Tuning a minibinder against ribosome maturation factor RimP

The starting design is a 66-residue minibinder that lays its first strand alongside a strand of the target, ribosome maturation factor RimP from a Bacteroidales bacterium. All structures and effects described here come from computational predictions of the interface, not from measurements.

Target sequence: MIQKEQLEQAVNQFIEGRDLFLVGIDITADNDIDVIIESDKRDINLDDCVGMSEFIETKLNRDVEDFSLTVGSAGLSSPFRVARQYLKFIDQLIELTFSDGHRQKVTLCAVDEEQIQVSYERLVPVDGKKKKVRETVDEILKFSDFKSAKAVINYK

Starting binder sequence: QILVHVAYTPGKLDPKNGKKRKYALKVEVGNEKELYSVEFDATDNLPKAIKEANEVIEELKEILEQ

Here is the predicted structure of the unmutated complex.
């Protein structure tokens, strides 16, 4: 059985001194391993993925237990998993999903380890008229205030 | 904003006959309106496949910037 802690140790050794961070490791019952890395300074490239894959292979023993290993950046439609992923999206539109299932597109203004600051517009009725006006709302949301966040991509 | 996703799955030796299995490269490039996805299958020349993938990424970025 391949242990997630063993993989995390190998990944962290590879990351040491590089401009990479770990987003997550997913392991299925069939030993299909998915290692997700990112950078807050540049795009991940395929050489990063190959280098990490080769390093992890030196730490595992296929004679004991076979596996499939994929190394990549976060999927473009995948919810963010760690706060550091938000950094690329400062001043960009992101989509929040709340626990009741409603979704809202907001501009990400700031992020830290506890919360995000967002801005969005809402329509407010003009008293006695059929028209509405736009109002800008600024909010601070703790990560516990929403279920997930992701990039706005391929929106039709 | 243009977003890029890459992924690499190496081939492994088949213990039965010692031949390398295929590898896969995946590239996605998109923005808020469009998403393009390209996969590259098995080759003996990984550096060449990576070069081709990088060229596709740049071409897709140019398309999205128009």
């Amino acid at each position: 059985m391949i242990q997630k802690e063993q993989l995390e140790q190998a990944v962290n050794q590879f990351i040491e001194g590089r401009d990479l961070f770990l987003v997550g490791i997913d392991i299925t019952a069939d030993n299909d391993i998915d290692v997700i890395i990112e950078s807050d300074k540049r795009d991940i490239n395929l050489d990063d993925c190959v280098g990490m894959s080769e390093f992890i292979e030196t730490k595992l023993n296929r004679d004991v237990e076979d596996f499939s290993l994929t190394v990549g950046s976060a999927g473009l439609s995948s919810p963010f998993r760690v706060a550091r992923q938000y950094l690329k999206f400062i001043d960009q539109l992101i989509e929040l999903t709340f626990s009741d299932g409603h979704r809202q597109k907001v501009t990400l203004c700031a992020v830290d380890e506890e919360q995000i600051q967002v801005s969005y517009e809402r329509l407010v009725p003009v008293d006695g008229k059929k028209k509405k006006v736009r109002e800008t709302v600024d909010e601070i949301l703790k990560f516990s205030d929403f279920k997930s966040a992701k990039a706005v991509i391929n929106y039709k | 904003q243009i977003l890029v996703h890459v992924a690499y799955t190496p081939g492994k030796l088949d213990p039965k006959n010692g031949k390398k299995r295929k590898y896969a490269l995946k590239v996605e490039v998109g923005n808020e309106k469009e998403l393009y996805s390209v996969e590259f299958d098995a080759t003996d020349n990984l550096p060449k496949a990576i070069k081709e993938a990088n060229e596709v990424i740049e071409e897709l970025k140019e398309i999205l910037e128009q």

Binder Val6 and Tyr8 make backbone hydrogen bonds with target Ser73 and Val71, while their side chains rest against the target's 44–53 stretch. Binder Leu3 and His5 meet target Leu76, and binder Asn31 and Glu32 pair with the backbone of the target's tail. Each step changes one binder residue in the best design so far.

We begin with His5Lys, in the first strand, and the variant is predicted to bind about as strongly as the start. Histidine hydrogen-bonds to target Ser73 and Ala74 and lies against Ala74, Gly75 and Leu76. Lysine keeps that packing and the bond to the Ser73 backbone, which may be enough. His5 stays.

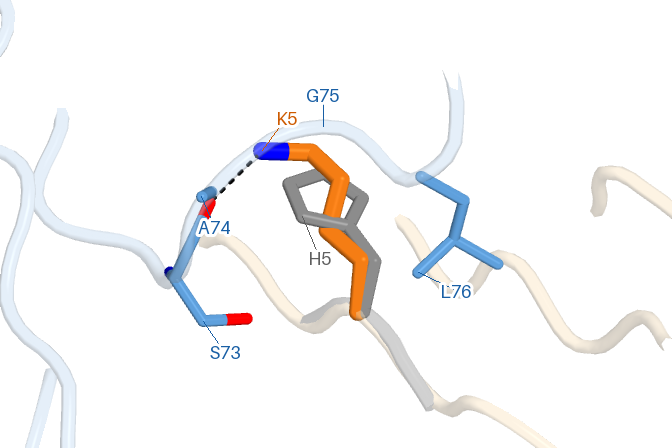
His5Lys beside target Ser73, Ala74, Gly75 and Leu76, with the old side chain gray, the new one orange and target residues blue. Throughout, dashed lines are the polar contacts of just the one model drawn; the text counts only contacts that most of the models share.

For Gln1His, at the binder's tip, the computed outcome is flat. Histidine gives up a hydrogen bond to the backbone of target Lys88 but still meets Phe89 and Gln92, so that bond seems dispensable. Gln1 stays.

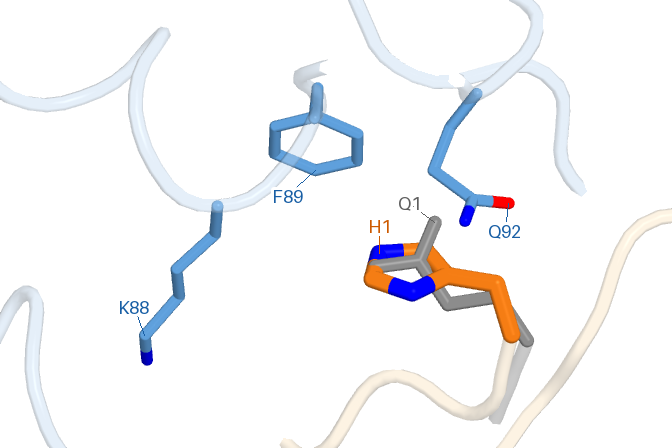
Gln1His near target Lys88, Phe89 and Gln92.

After Lys12Tyr, in the loop following the first strand, the binder is expected to bind as before. A salt bridge with target Asp66 gives way to contact with Arg62 and a hydrogen bond to the Phe67 backbone. The trade appears even, and we keep lysine.

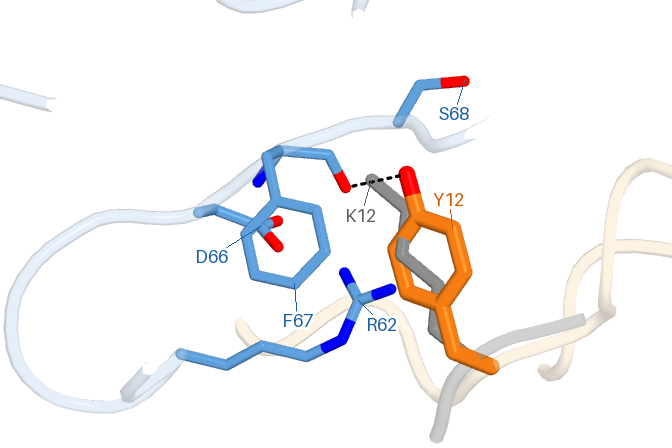
Lys12Tyr with target Arg62, Asp66, Phe67 and Ser68.

In the Lys33Trp variant, predicted recognition of the target is intact. Both side chains only graze the target's tail from this loop, so the large ring apparently finds nothing to fill. The swap is not kept.

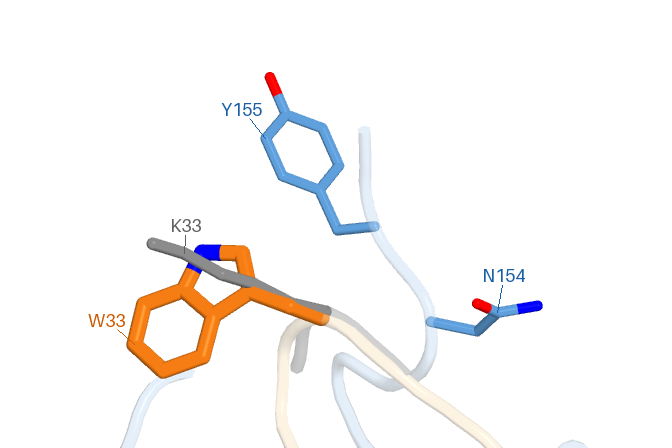
Lys33Trp beside target Asn154 and Tyr155.

The Glu34Val variant, changed in the third strand, seems in the model to bind as strongly as the start. Valine forfeits a salt bridge with target Lys156 and hardly reaches the tail. Ion pairs exposed to water often contribute little, which may apply here. Glu34 remains.

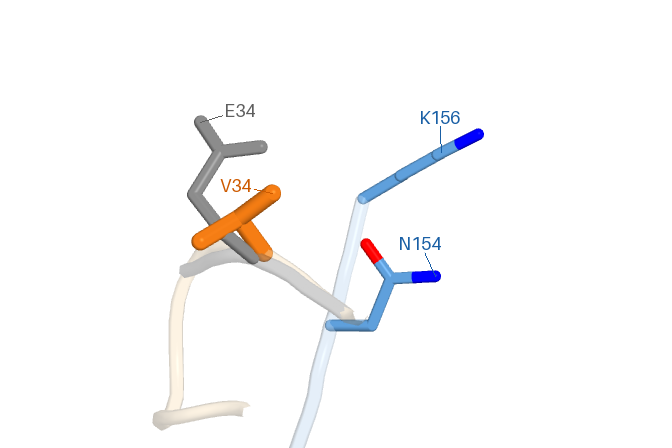
Glu34Val near target Asn154 and Lys156.

Glu34Gly also computes as neutral and is set aside. The same salt bridge disappears, this time with the whole side chain, reinforcing the idea that the interface does not depend on it.

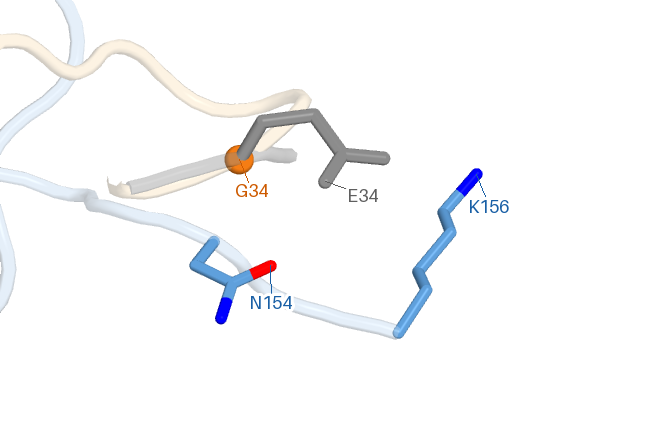
Glu34Gly near target Asn154 and Lys156.

With Leu35His, one place along that strand, predicted binding is about unchanged. Leucine sits against target Ile153 and Asn154, whereas the more polar histidine only brushes them and Leu76. Elsewhere, binder Arg21 gains a salt bridge with target Glu57, possibly offsetting the looser fit. We retain leucine.

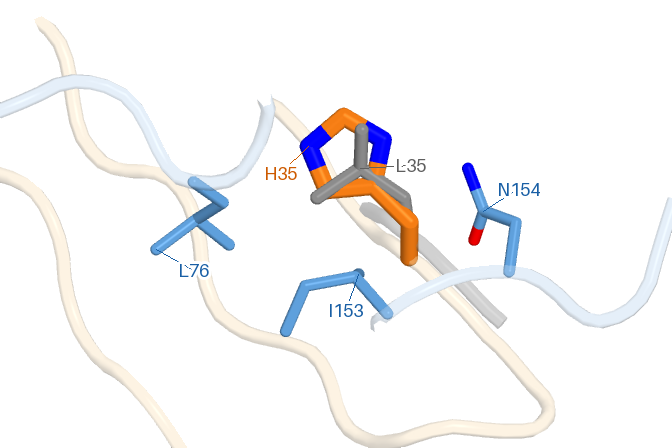
Leu35His with target Leu76, Ile153 and Asn154.

Lys33His leaves modelled recognition much as it was. The residue gains a hydrogen bond to target Lys156, but through its backbone, and side-chain identity again seems to matter little here. Lys33 stays.

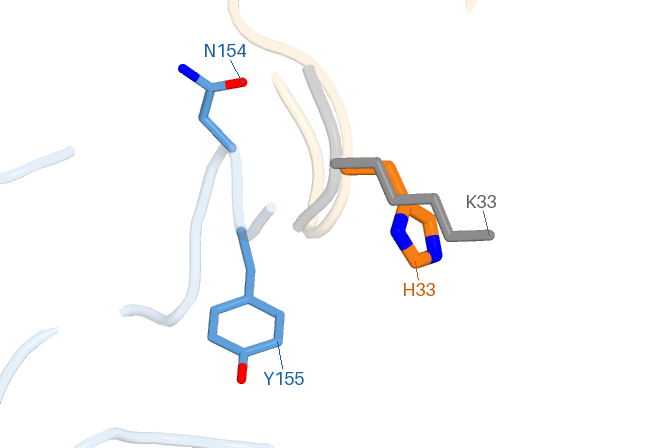
Lys33His beside target Asn154 and Tyr155.

The Leu3Phe variant, back in the first strand, is predicted to bind about as well as the start. The ring keeps leucine's contacts with target Leu76, Phe89 and Ile153 and adds Lys88 and Gln92. However, binder Gln1 loses its hold on Lys88 and Phe89, so one residue may simply be taking over from another. Leu3 stays.

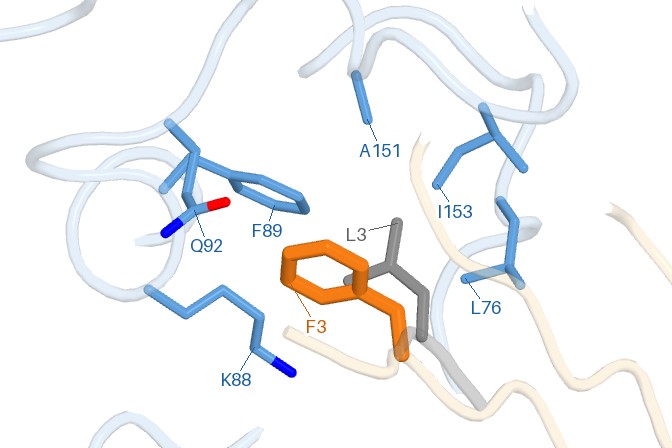
Leu3Phe among target Leu76, Lys88, Phe89, Gln92, Ala151 and Ile153.

For Leu13Tyr, the computed outcome is positive, and this becomes the best design so far. Neither loop residue touches the target consistently, so direct contacts do not explain the gain. Elsewhere, binder Val4, Arg21 and Leu35 engage target Asp43, Glu57 and Leu76, respectively, while binder Leu3 leaves Ile153. The effect may be indirect, although each added contact has also appeared in neutral variants.

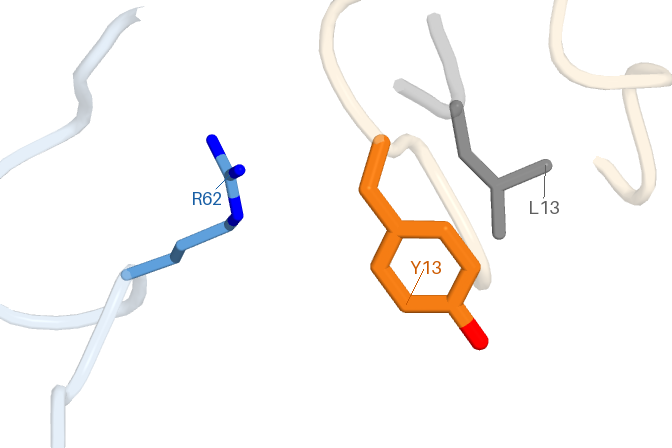
Leu13Tyr near target Arg62.

After Leu35Met, made with Tyr13 in place, the binder is expected to bind more loosely, so leucine stays. Methionine meets the same target residues, Leu76 and Asn154, leaving no clear local explanation. The distant salt bridge from binder Arg21 to target Glu57 is lost, which may contribute.

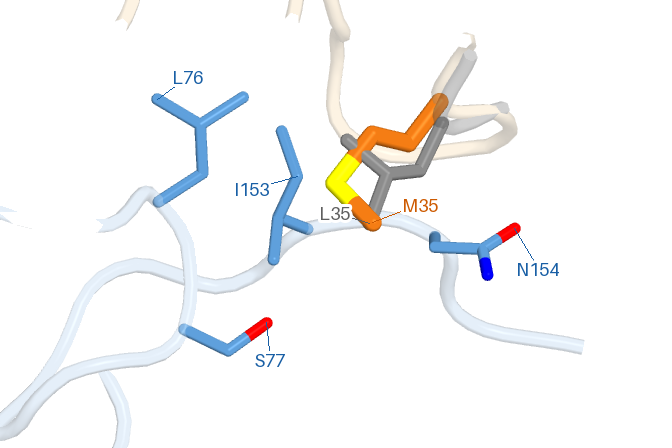
Leu35Met with target Leu76, Ser77, Ile153 and Asn154.

In the Glu65Ser variant, predicted recognition is unaffected. This position near the end of the binder's helix has no lasting contact with the target either way, and the swap is dropped.

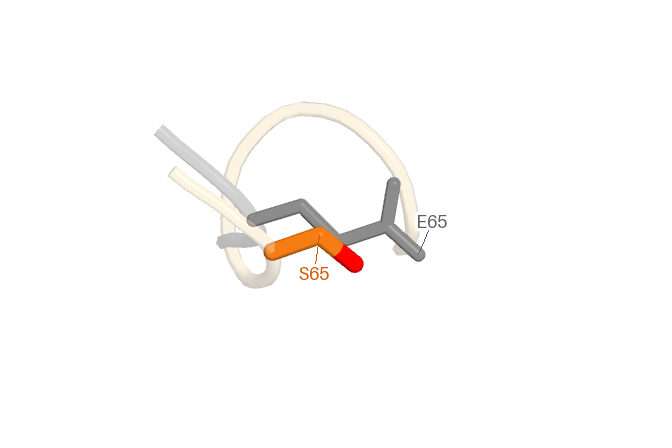
Glu65Ser, with no target residue close enough to be drawn.

The His5Ile variant is predicted to bind far less strongly than the best design so far and is discarded. Isoleucine still touches target Ala74 and Leu76, but it loses Gly75 and cannot make histidine's side-chain hydrogen bonds. Binder Gln1, Val4 and Glu28 also lose contacts. Since lysine was tolerated earlier, this site probably needs a donor that reaches the backbone of target Ser73.

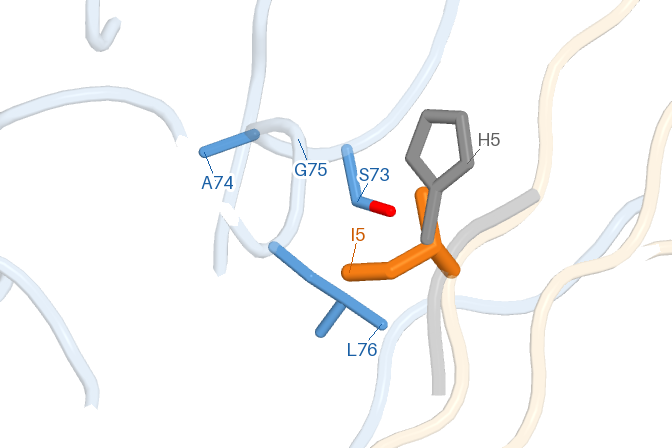
His5Ile beside target Ser73, Ala74, Gly75 and Leu76.

Val6Ala, next along the strand, computes as negative for binding and is not kept. The hydrogen bonds to target Ser73 survive, but alanine reaches only Asn45, where valine also covered Ile44 and Leu46. The binder's helix picks up contacts with target Leu46 and Val50, yet these apparently cannot replace valine's hydrophobic bulk.

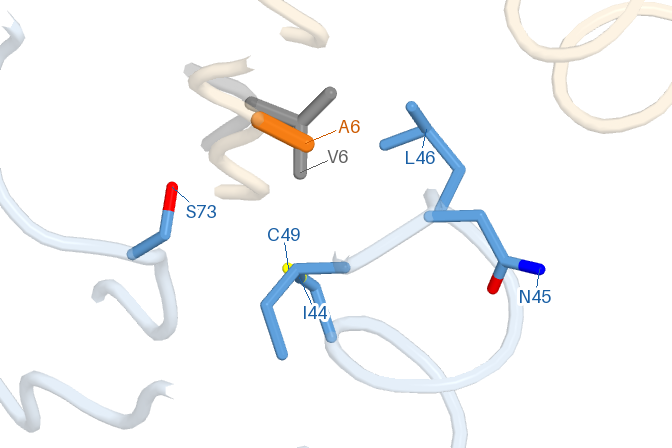
Val6Ala with target Ile44, Asn45, Leu46, Cys49 and Ser73.

After Leu3Val, the model expects looser binding, and leucine is retained. Valine still meets target Leu76 and Phe89 and even adds Ile153, so the contacts alone do not account for this. As phenylalanine was tolerated, the shorter side chain may fill this hydrophobic patch less well.

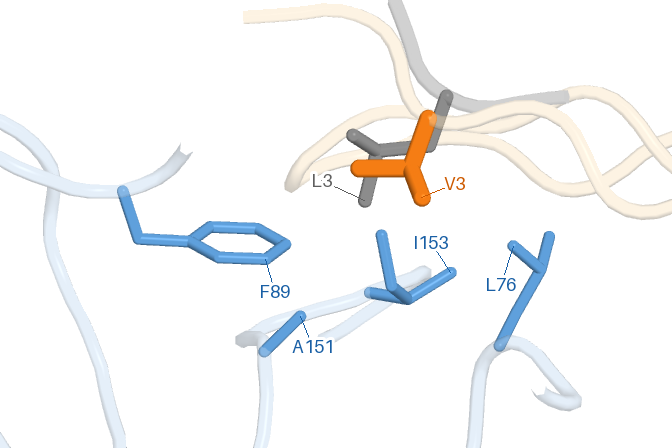
Leu3Val among target Leu76, Phe89, Ala151 and Ile153.

In the Arg21Phe variant, predicted recognition is poorer. From its loop, arginine forms a salt bridge with target Glu57, despite lying near the positive Arg62. Phenylalanine makes no stable contact, and binder Lys12 now sits near Arg62 instead. Losing the attraction without escaping the repulsion could explain the result. Arg21 stays.

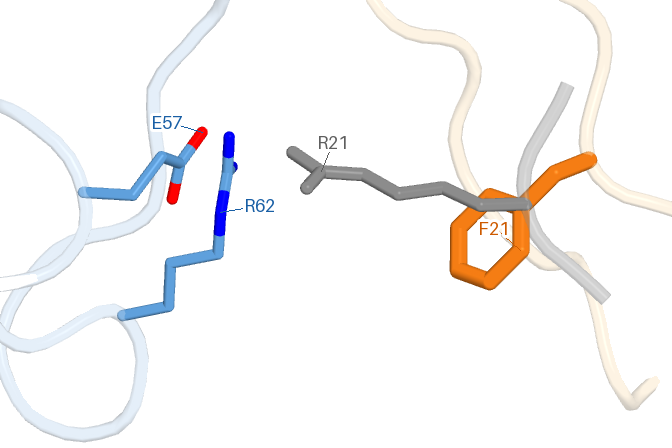
Arg21Phe near target Glu57 and Arg62.

The Gly30Val variant, changed in the second strand, is predicted to bind much less strongly and is left behind. Glycine scarcely meets target Leu76 and Ile153, while valine presses against both. Binder Lys33, Leu35 and Ile50 gain contacts too, but binder His5 loses target Ala74, and the bridge to Glu57 breaks. Added bulk here may push the partners out of their preferred fit.

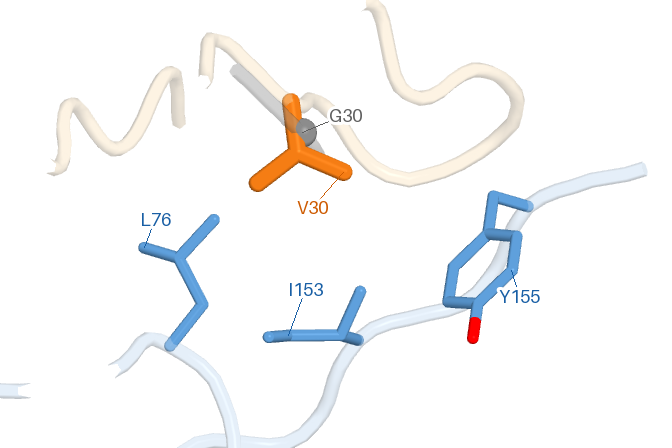
Gly30Val with target Leu76, Ile153 and Tyr155.

For Pro10Val, at the end of the first strand, the computed outcome is positive, giving a new best design so far. Proline has no backbone NH to donate and only skims the target. Valine has one and forms a backbone hydrogen bond with target Leu69, extending the strand pairing, which plausibly underlies the gain. Binder Gly11 now bonds to target Arg62, and binder Lys12 to Asp30 and Asp32, while binder Gln1 and Val4 lose contacts.

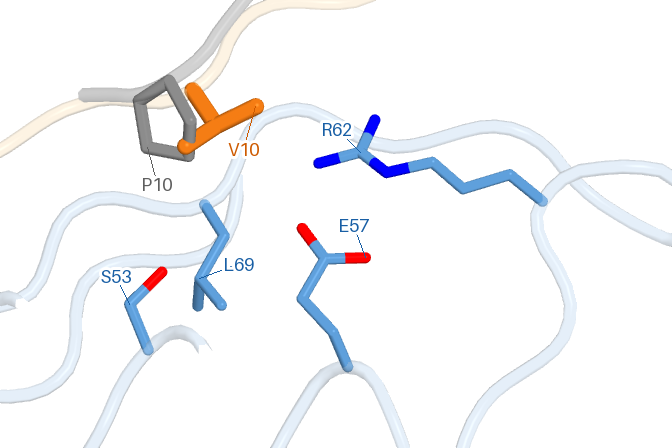
Pro10Val with target Ser53, Glu57, Arg62 and Leu69.

With Lys19Gly added to that design, binding is expected to stay about the same. Neither residue holds a contact with the target from this loop position, and the swap is not carried forward.

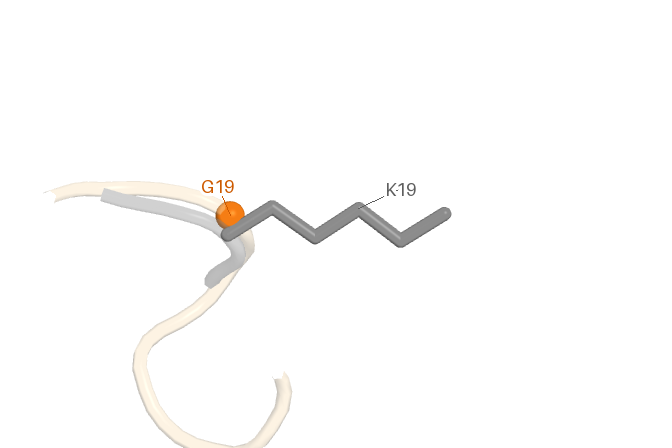
Lys19Gly, with no target residue near enough to be drawn.

The best design overall carries Leu13Tyr + Pro10Val. It is predicted to bind better than the start, and its interface is modelled with confidence. In it, the backbone of binder Tyr13 bonds to target Asp66, which is now also the salt-bridge partner of binder Arg21.

Final binder sequence: QILVHVAYTVGKYDPKNGKKRKYALKVEVGNEKELYSVEFDATDNLPKAIKEANEVIEELKEILEQ

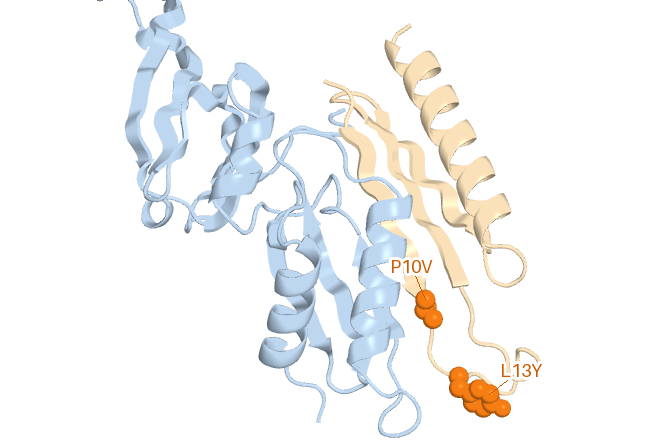
The final complex, with the target pale blue, the binder pale orange and the side chains that differ from the start as orange spheres.

For this target, the predictions favor a binder strand paired along target Leu69, Val71 and Ser73, with a residue at binder position 10 that can donate a backbone hydrogen bond. Along that strand they favor a hydrophobic side chain of at least leucine's size at position 3, a hydrogen-bond donor such as histidine or lysine at 5, and valine's bulk at 6. Binder Tyr8 and the backbone pairing at 31 and 32 also form part of the interface, though they were not varied. Beyond the strand, the models prefer glycine at 30, arginine at 21 near the target's acidic residues, leucine over methionine at 35 and, for unclear reasons, tyrosine at 13. Binder positions 1, 12, 19, 33, 34 and 65 tolerate the swaps tried. The predictions argue against proline at 10, shrinking 3 or 6, a purely nonpolar side chain at 5 or 21, and added bulk at 30, even when it makes new contacts.